Side-chain replacements in a minibinder for a Uma2 family endonuclease

The target was a Uma2 family endonuclease from Streptomyces, possibly a single domain of the protein.

Target sequence: MDASVAAAFDAFDAAAPEGWRVELIEGKIHVVPPANGEHEEIVSEVTGQVRDHRKDYGRYTGLGLHVPGASDTGKVIPDLVIAPKGSFADDQRYHDPAPVVLVGEVTSESTAANDRGPKLRGYARAGIPCYLLIDREAGTVIVYSEPSEDRYTRAAEIEISKTVALPEPLGFDLDTSRF

Starting binder sequence: GQVPTLTGKYDYTELVKKVRAAYAAFKAKYKKAKDDGASDATLRQIKREHAAEYEQLFIDFLNQ

Backbone model:
Amino acid sequence: MDASVAAAFDAFDAAAPEGWRVELIEGKIHVVPPANGEHEEIVSEVTGQVRDHRKDYGRYTGLGLHVPGASDTGKVIPDLVIAPKGSFADDQRYHDPAPVVLVGEVTSESTAANDRGPKLRGYARAGIPCYLLIDREAGTVIVYSEPSEDRYTRAAEIEISKTVALPEPLGFDLDTSRF
Amino acid sequence: GQVPTLTGKYDYTELVKKVRAAYAAFKAKYKKAKDDGASDATLRQIKREHAAEYEQLFIDFLNQ
């Protein structure tokens, strides 16, 4: 990582207003304002369904991950991280993604390009088994799986309002009728 | 202007200085207002002003 970029990230992160997120994605710093209520309702619904089917997993909505870039390591705060309970019981803000079984993103107009490109590549590079993309602008939900290098080799796409299977280890059908 | 790359070739030096200064000023203003017994509405306004300045610094940098 370029030392200048690292210093800038640290400064922006330290000064970030409450609820704002700072991410480093493929060498670029992104400053993200707090999500709106509609966005948060979708995240809430997904976490509820995961809890109902798999109480043994933690559901995290402000957790940072170290995510590989092309030549550097990024720092990303996914809308949702699913991992076994206790995976992140420490005082760190950004974590090794090894225990993560799912990351989720709910798009907005300002973030959708990152969710479809740089973040998708980073999550695949990290070996995260499942990337759940709730693409509100396209009206679709996509479950990406089987990461290989910087891409996922499987994608299941449905219209919002339908069901979509989440792969093992979660192994249940996600109901998107309330999204 | 500078084209960003995956290696982070932007020079953030001046932006970092501005961000640190703005944050320090915010902390001082907020602390003084709280110590002086300012209303919740005043404290929220100070936070909004910081958020607006924080965002504007980043926007200004990206437009260089």

All structures and outcomes here are computational predictions, untested by experiment.

The first candidate, Y54S, was a far poorer predicted binder than the starting design, which remained the template. From the binder's second helix, Y54 had contacted target F12, A15, A16, P17, W20 and V31 and hydrogen-bonded to the F12 backbone. With serine, no reliable complex emerged, probably because so small and polar a side chain left this hydrophobic patch unfilled.

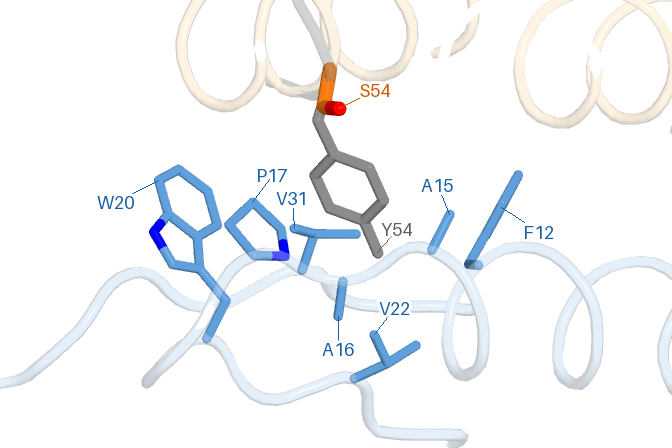
Y54S on the template's pose near target F12, P17, W20 and V31, with the old side chain gray, the new one orange and target residues blue. Throughout, dashed lines are the polar contacts of just the one model drawn; a bond that most other predictions lack is treated as absent in the text.

Y12F+R20E gave a far poorer predicted binder and was dropped. In the binder's first helix, Y12 had rested against target V5, A8 and I29, while R20 only grazed target A7 and A11. The candidate could not be docked with confidence, and the effects of the lost hydroxyl and the reversed charge could not be separated.

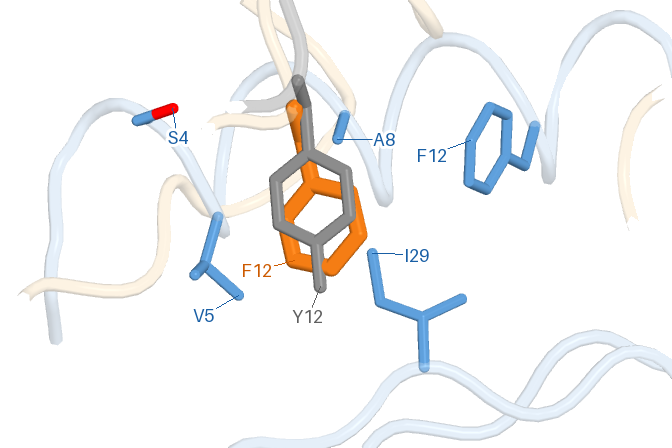
Y12F on the template's pose beside target V5, A8, F12 and I29.

Y54F made a better predicted binder and became the template. Phenylalanine lost both the hydrogen bond and the packing with target F12, but still met target A15, A16, P17, W20 and V31. Together with the serine result, this suggested that the ring was what mattered, and that the hydroxyl may not have repaid the cost of its burial.

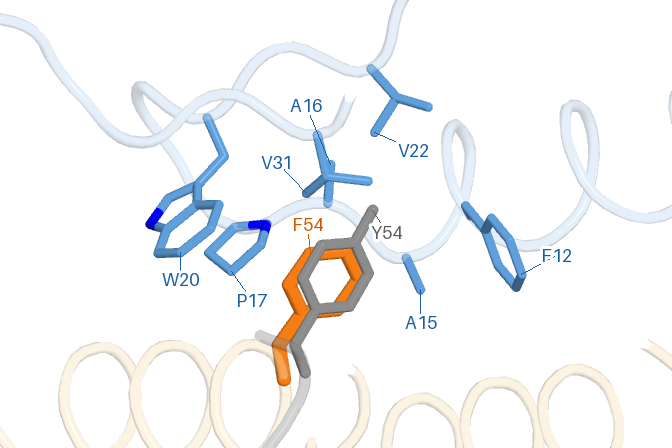
Y54F among target F12, A15, A16, P17, W20 and V31.

With G1Y, predicted binding was essentially unchanged, and the template stayed. The binder's terminal glycine had only brushed target P33, and tyrosine found no lasting contact.

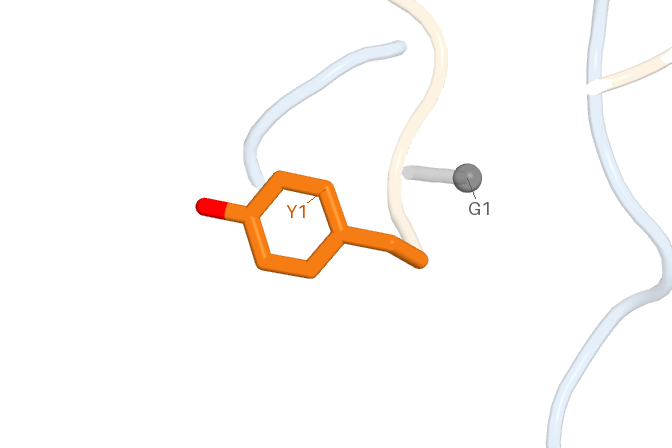
G1Y, with no target residue near enough to draw.

The V19F candidate was a far poorer predicted binder and was set aside. Both valine and phenylalanine touched target F12 from the first helix, but binder R20 lost its contact with target A11. The larger ring may have crowded a space that suited valine.

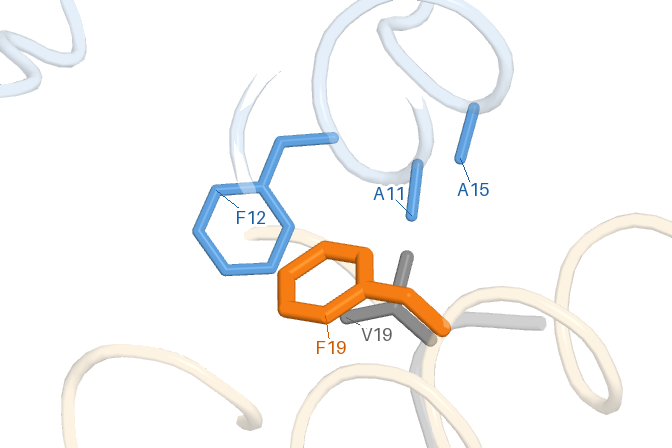
V19F next to target A11, F12 and A15.

P4Y yielded a better predicted binder and was carried forward. Proline, in the binder's strand, had made no persistent contact. Tyrosine lay against target W20 and formed a backbone-to-backbone hydrogen bond with target V31. Proline lacks an amide hydrogen, so its removal plausibly helped the strands pair, while the ring added packing. Binder V3 also gained target V32 and S110, and binder L6 gained target F12, although binder Y12 lost target F12 and I29.

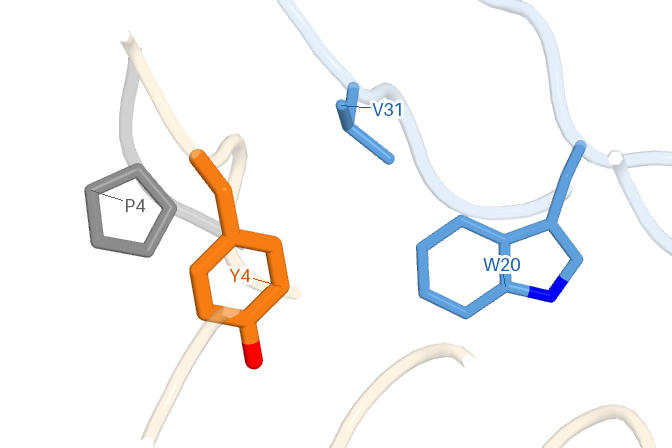
P4Y alongside target W20 and V31.

L6F+Y23H was neither a better nor a poorer predicted binder, and was not kept. In the strand, phenylalanine preserved leucine's packing with target F12 and I29 and its backbone bond to I29, and also reached V31. In the first helix, histidine retained tyrosine's contact with target A15 but traded packing on A14 for a hydrogen bond to its backbone. Together, these changes brought no net benefit.

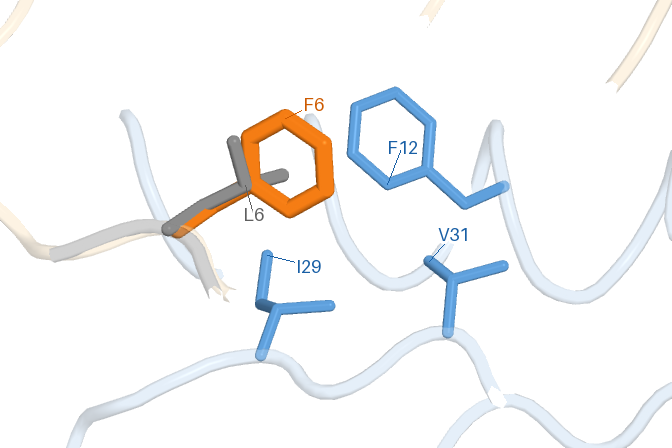
L6F near target F12, I29 and V31.

K17A left an equally good predicted binder, so the template stood. Neither side chain at this first-helix position engaged the target consistently.

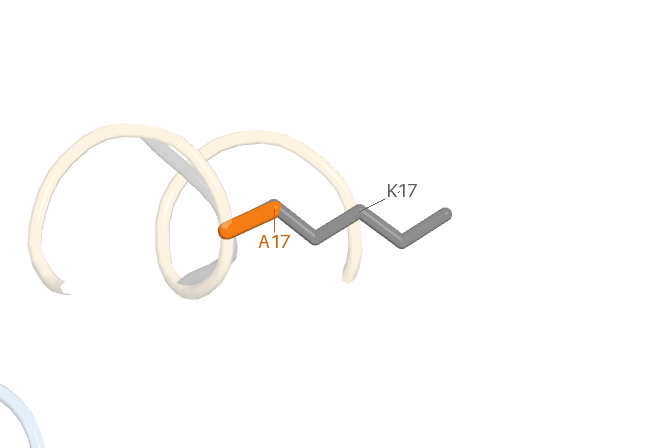
K17A, with no target residue within drawing range.

Combining Y12L+Y23H produced a better predicted binder, which became the template. Leucine touched target A8 as tyrosine had, and histidine again bonded to the target's A14 backbone while resting on A15. Binder V3 gained target H30, whereas binder L6 and H50 lost their packing with target I29 and P17, respectively. Leucine may have fitted the helix surface more comfortably, but neither replacement was tested alone, so the credit belonged to the pair.

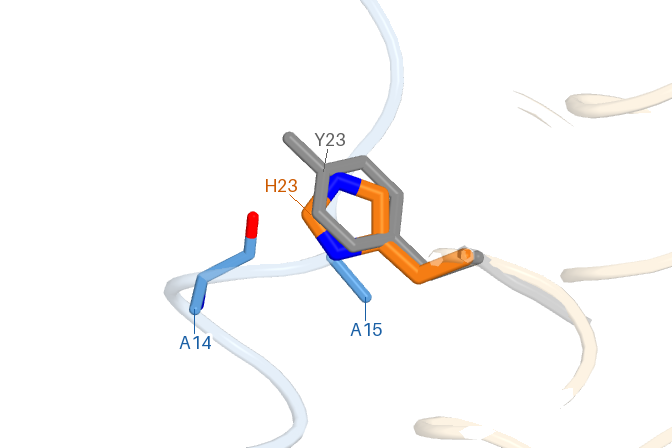
Y23H beside target A14 and A15.

L12W was a poorer predicted binder and went no further. Tryptophan extended leucine's contact with target A8 to V5 and I29, and binder L6 regained I29, but binder V3 lost target H30. Touching more residues did not mean fitting better, perhaps because the bulky ring shifted the binder's neighboring strand.

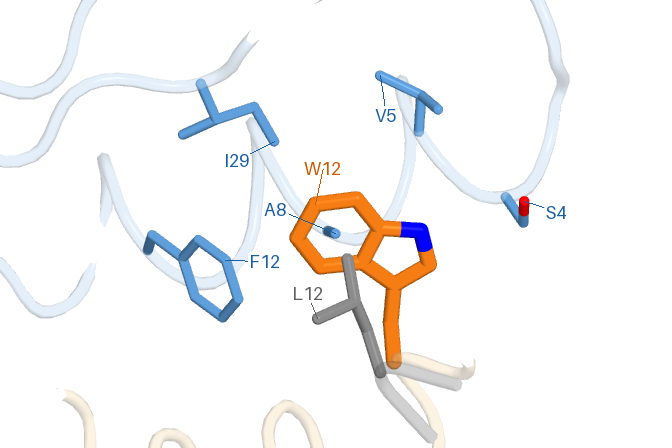
L12W among target S4, V5, A8, F12 and I29.

The R20K candidate was a comparable predicted binder and was not adopted. Lysine leaned on target A11 as arginine had, consistent with either long, positively charged side chain serving there.

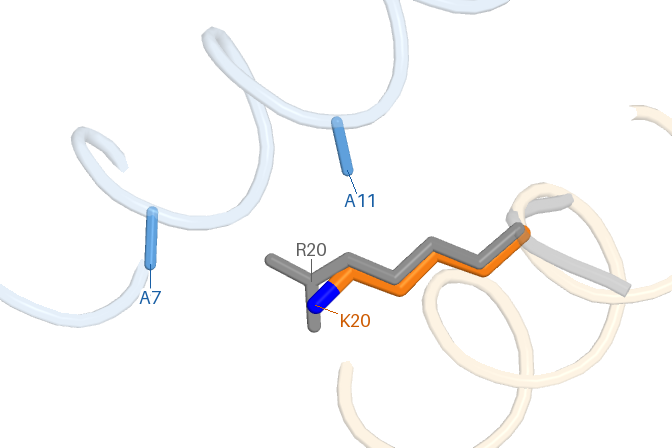
R20K near target A7 and A11.

A51V also came out level with the template as a predicted binder, and was left behind. From the second helix, valine kept alanine's contact with target P17 and added W20. This edge of the hydrophobic patch seemed to tolerate a little more bulk without rewarding it.

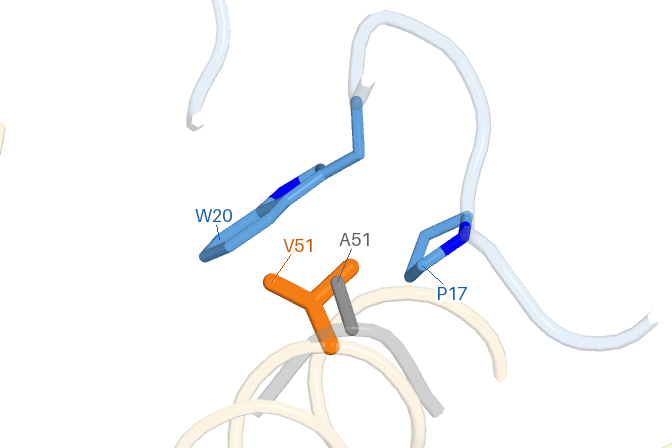
A51V facing target P17 and W20.

L6I gave a similar predicted binder, leaving the template in place. Isoleucine maintained the backbone bond to target I29 and added packing with target F12, while binder H50 gained contacts with target P17 and the A15 backbone. The strand pairing, common to leucine, isoleucine and phenylalanine, may have mattered more than the choice among these side chains.

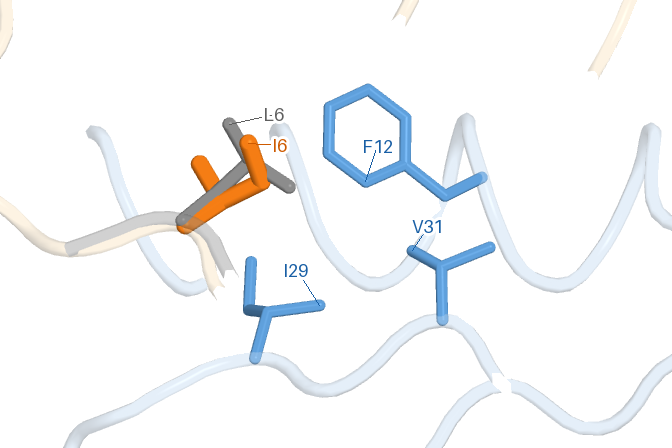
L6I beside target F12, I29 and V31.

F54W+F58R resulted in a far poorer predicted binder and was discarded. Tryptophan kept the contacts of binder F54, added target F12 and V22, and hydrogen-bonded to the F12 backbone. Arginine, also in the second helix, still met target F12 and V31. Although the first helix gained some contacts, binder Y4 lost target W20, binder T7 lost target K28, and binder V16 lost target F12. An oversized ring, a charge against nonpolar surface, or both could have been responsible.

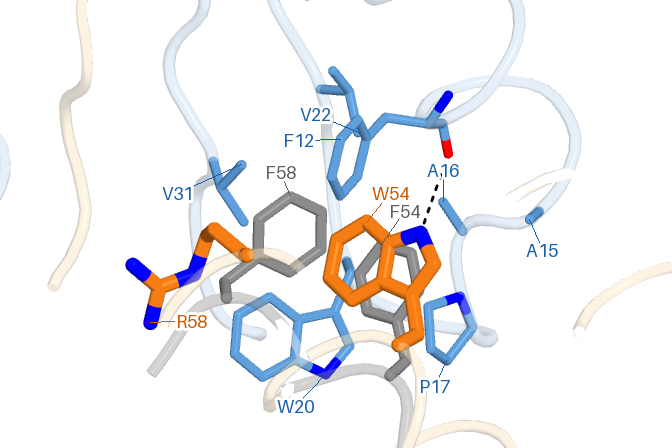
F54W+F58R near target F12, P17, W20, V22 and V31.

L12S made a poorer predicted binder, and leucine stayed. Serine scarcely reached target A8, and binder V3 again lost target H30. With tryptophan also unfavorable, this position appeared to prefer a medium-sized hydrophobic side chain.

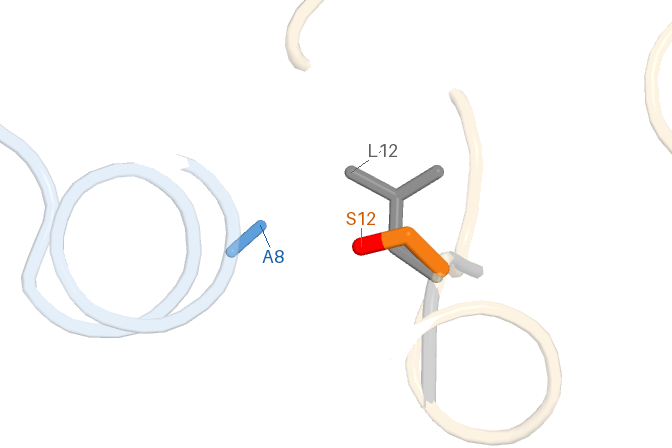
L12S opposite target A8.

With V16M, the candidate was about as good a predicted binder as the template, which was retained. Methionine kept valine's first-helix contacts with target A8 and F12 and also reached A7, its flexibility perhaps letting it fit without strain or advantage.

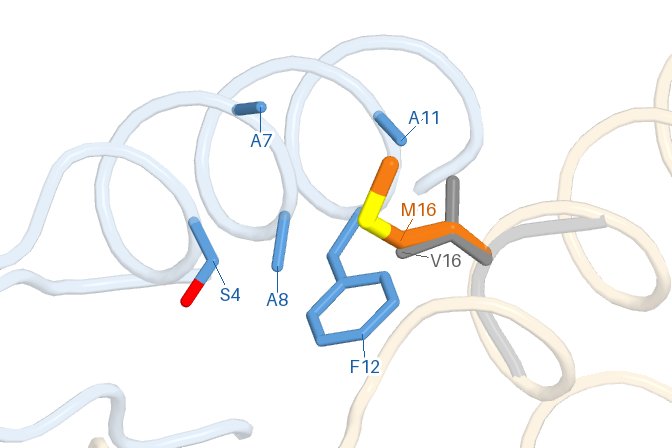
V16M near target A7, A8, A11 and F12.

The best design overall carried P4Y+Y12L+Y23H+Y54F. It was a far better predicted binder than the starting design, with a confidently modelled interface.

Final binder sequence: GQVYTLTGKYDLTELVKKVRAAHAAFKAKYKKAKDDGASDATLRQIKREHAAEFEQLFIDFLNQ

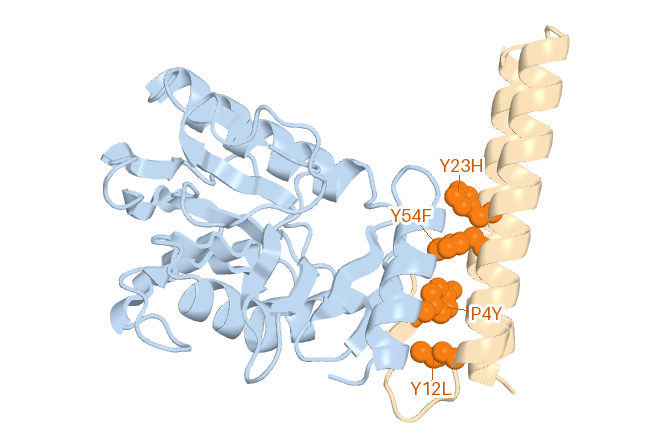
The final complex, with the target pale blue, the binder pale orange and side chains that differ from the start as orange spheres.

For this target, the predictions favor a hydrophobic core next to a paired strand. Binder position 54 does best with phenylalanine against target A15, A16, P17, W20 and V31, while binder L15, V16, V19 and F58 surround target F12. In the strand, tyrosine at binder position 4 meets target W20 and pairs with V31, and a hydrophobic residue at position 6 pairs with target I29. Leucine at binder position 12, over target A8, is favored together with histidine at 23, bonded to the target's A14 backbone. The modelled salt bridge between binder K47 and target E18 is also present, though its value was not tested.

The predictions argue against proline at binder position 4, serine at 12 or 54, tryptophan at 12 and phenylalanine at 19, and against Y12F+R20E and F54W+F58R as pairs. They favor side chains sized to their sites over those that merely touch more of the target.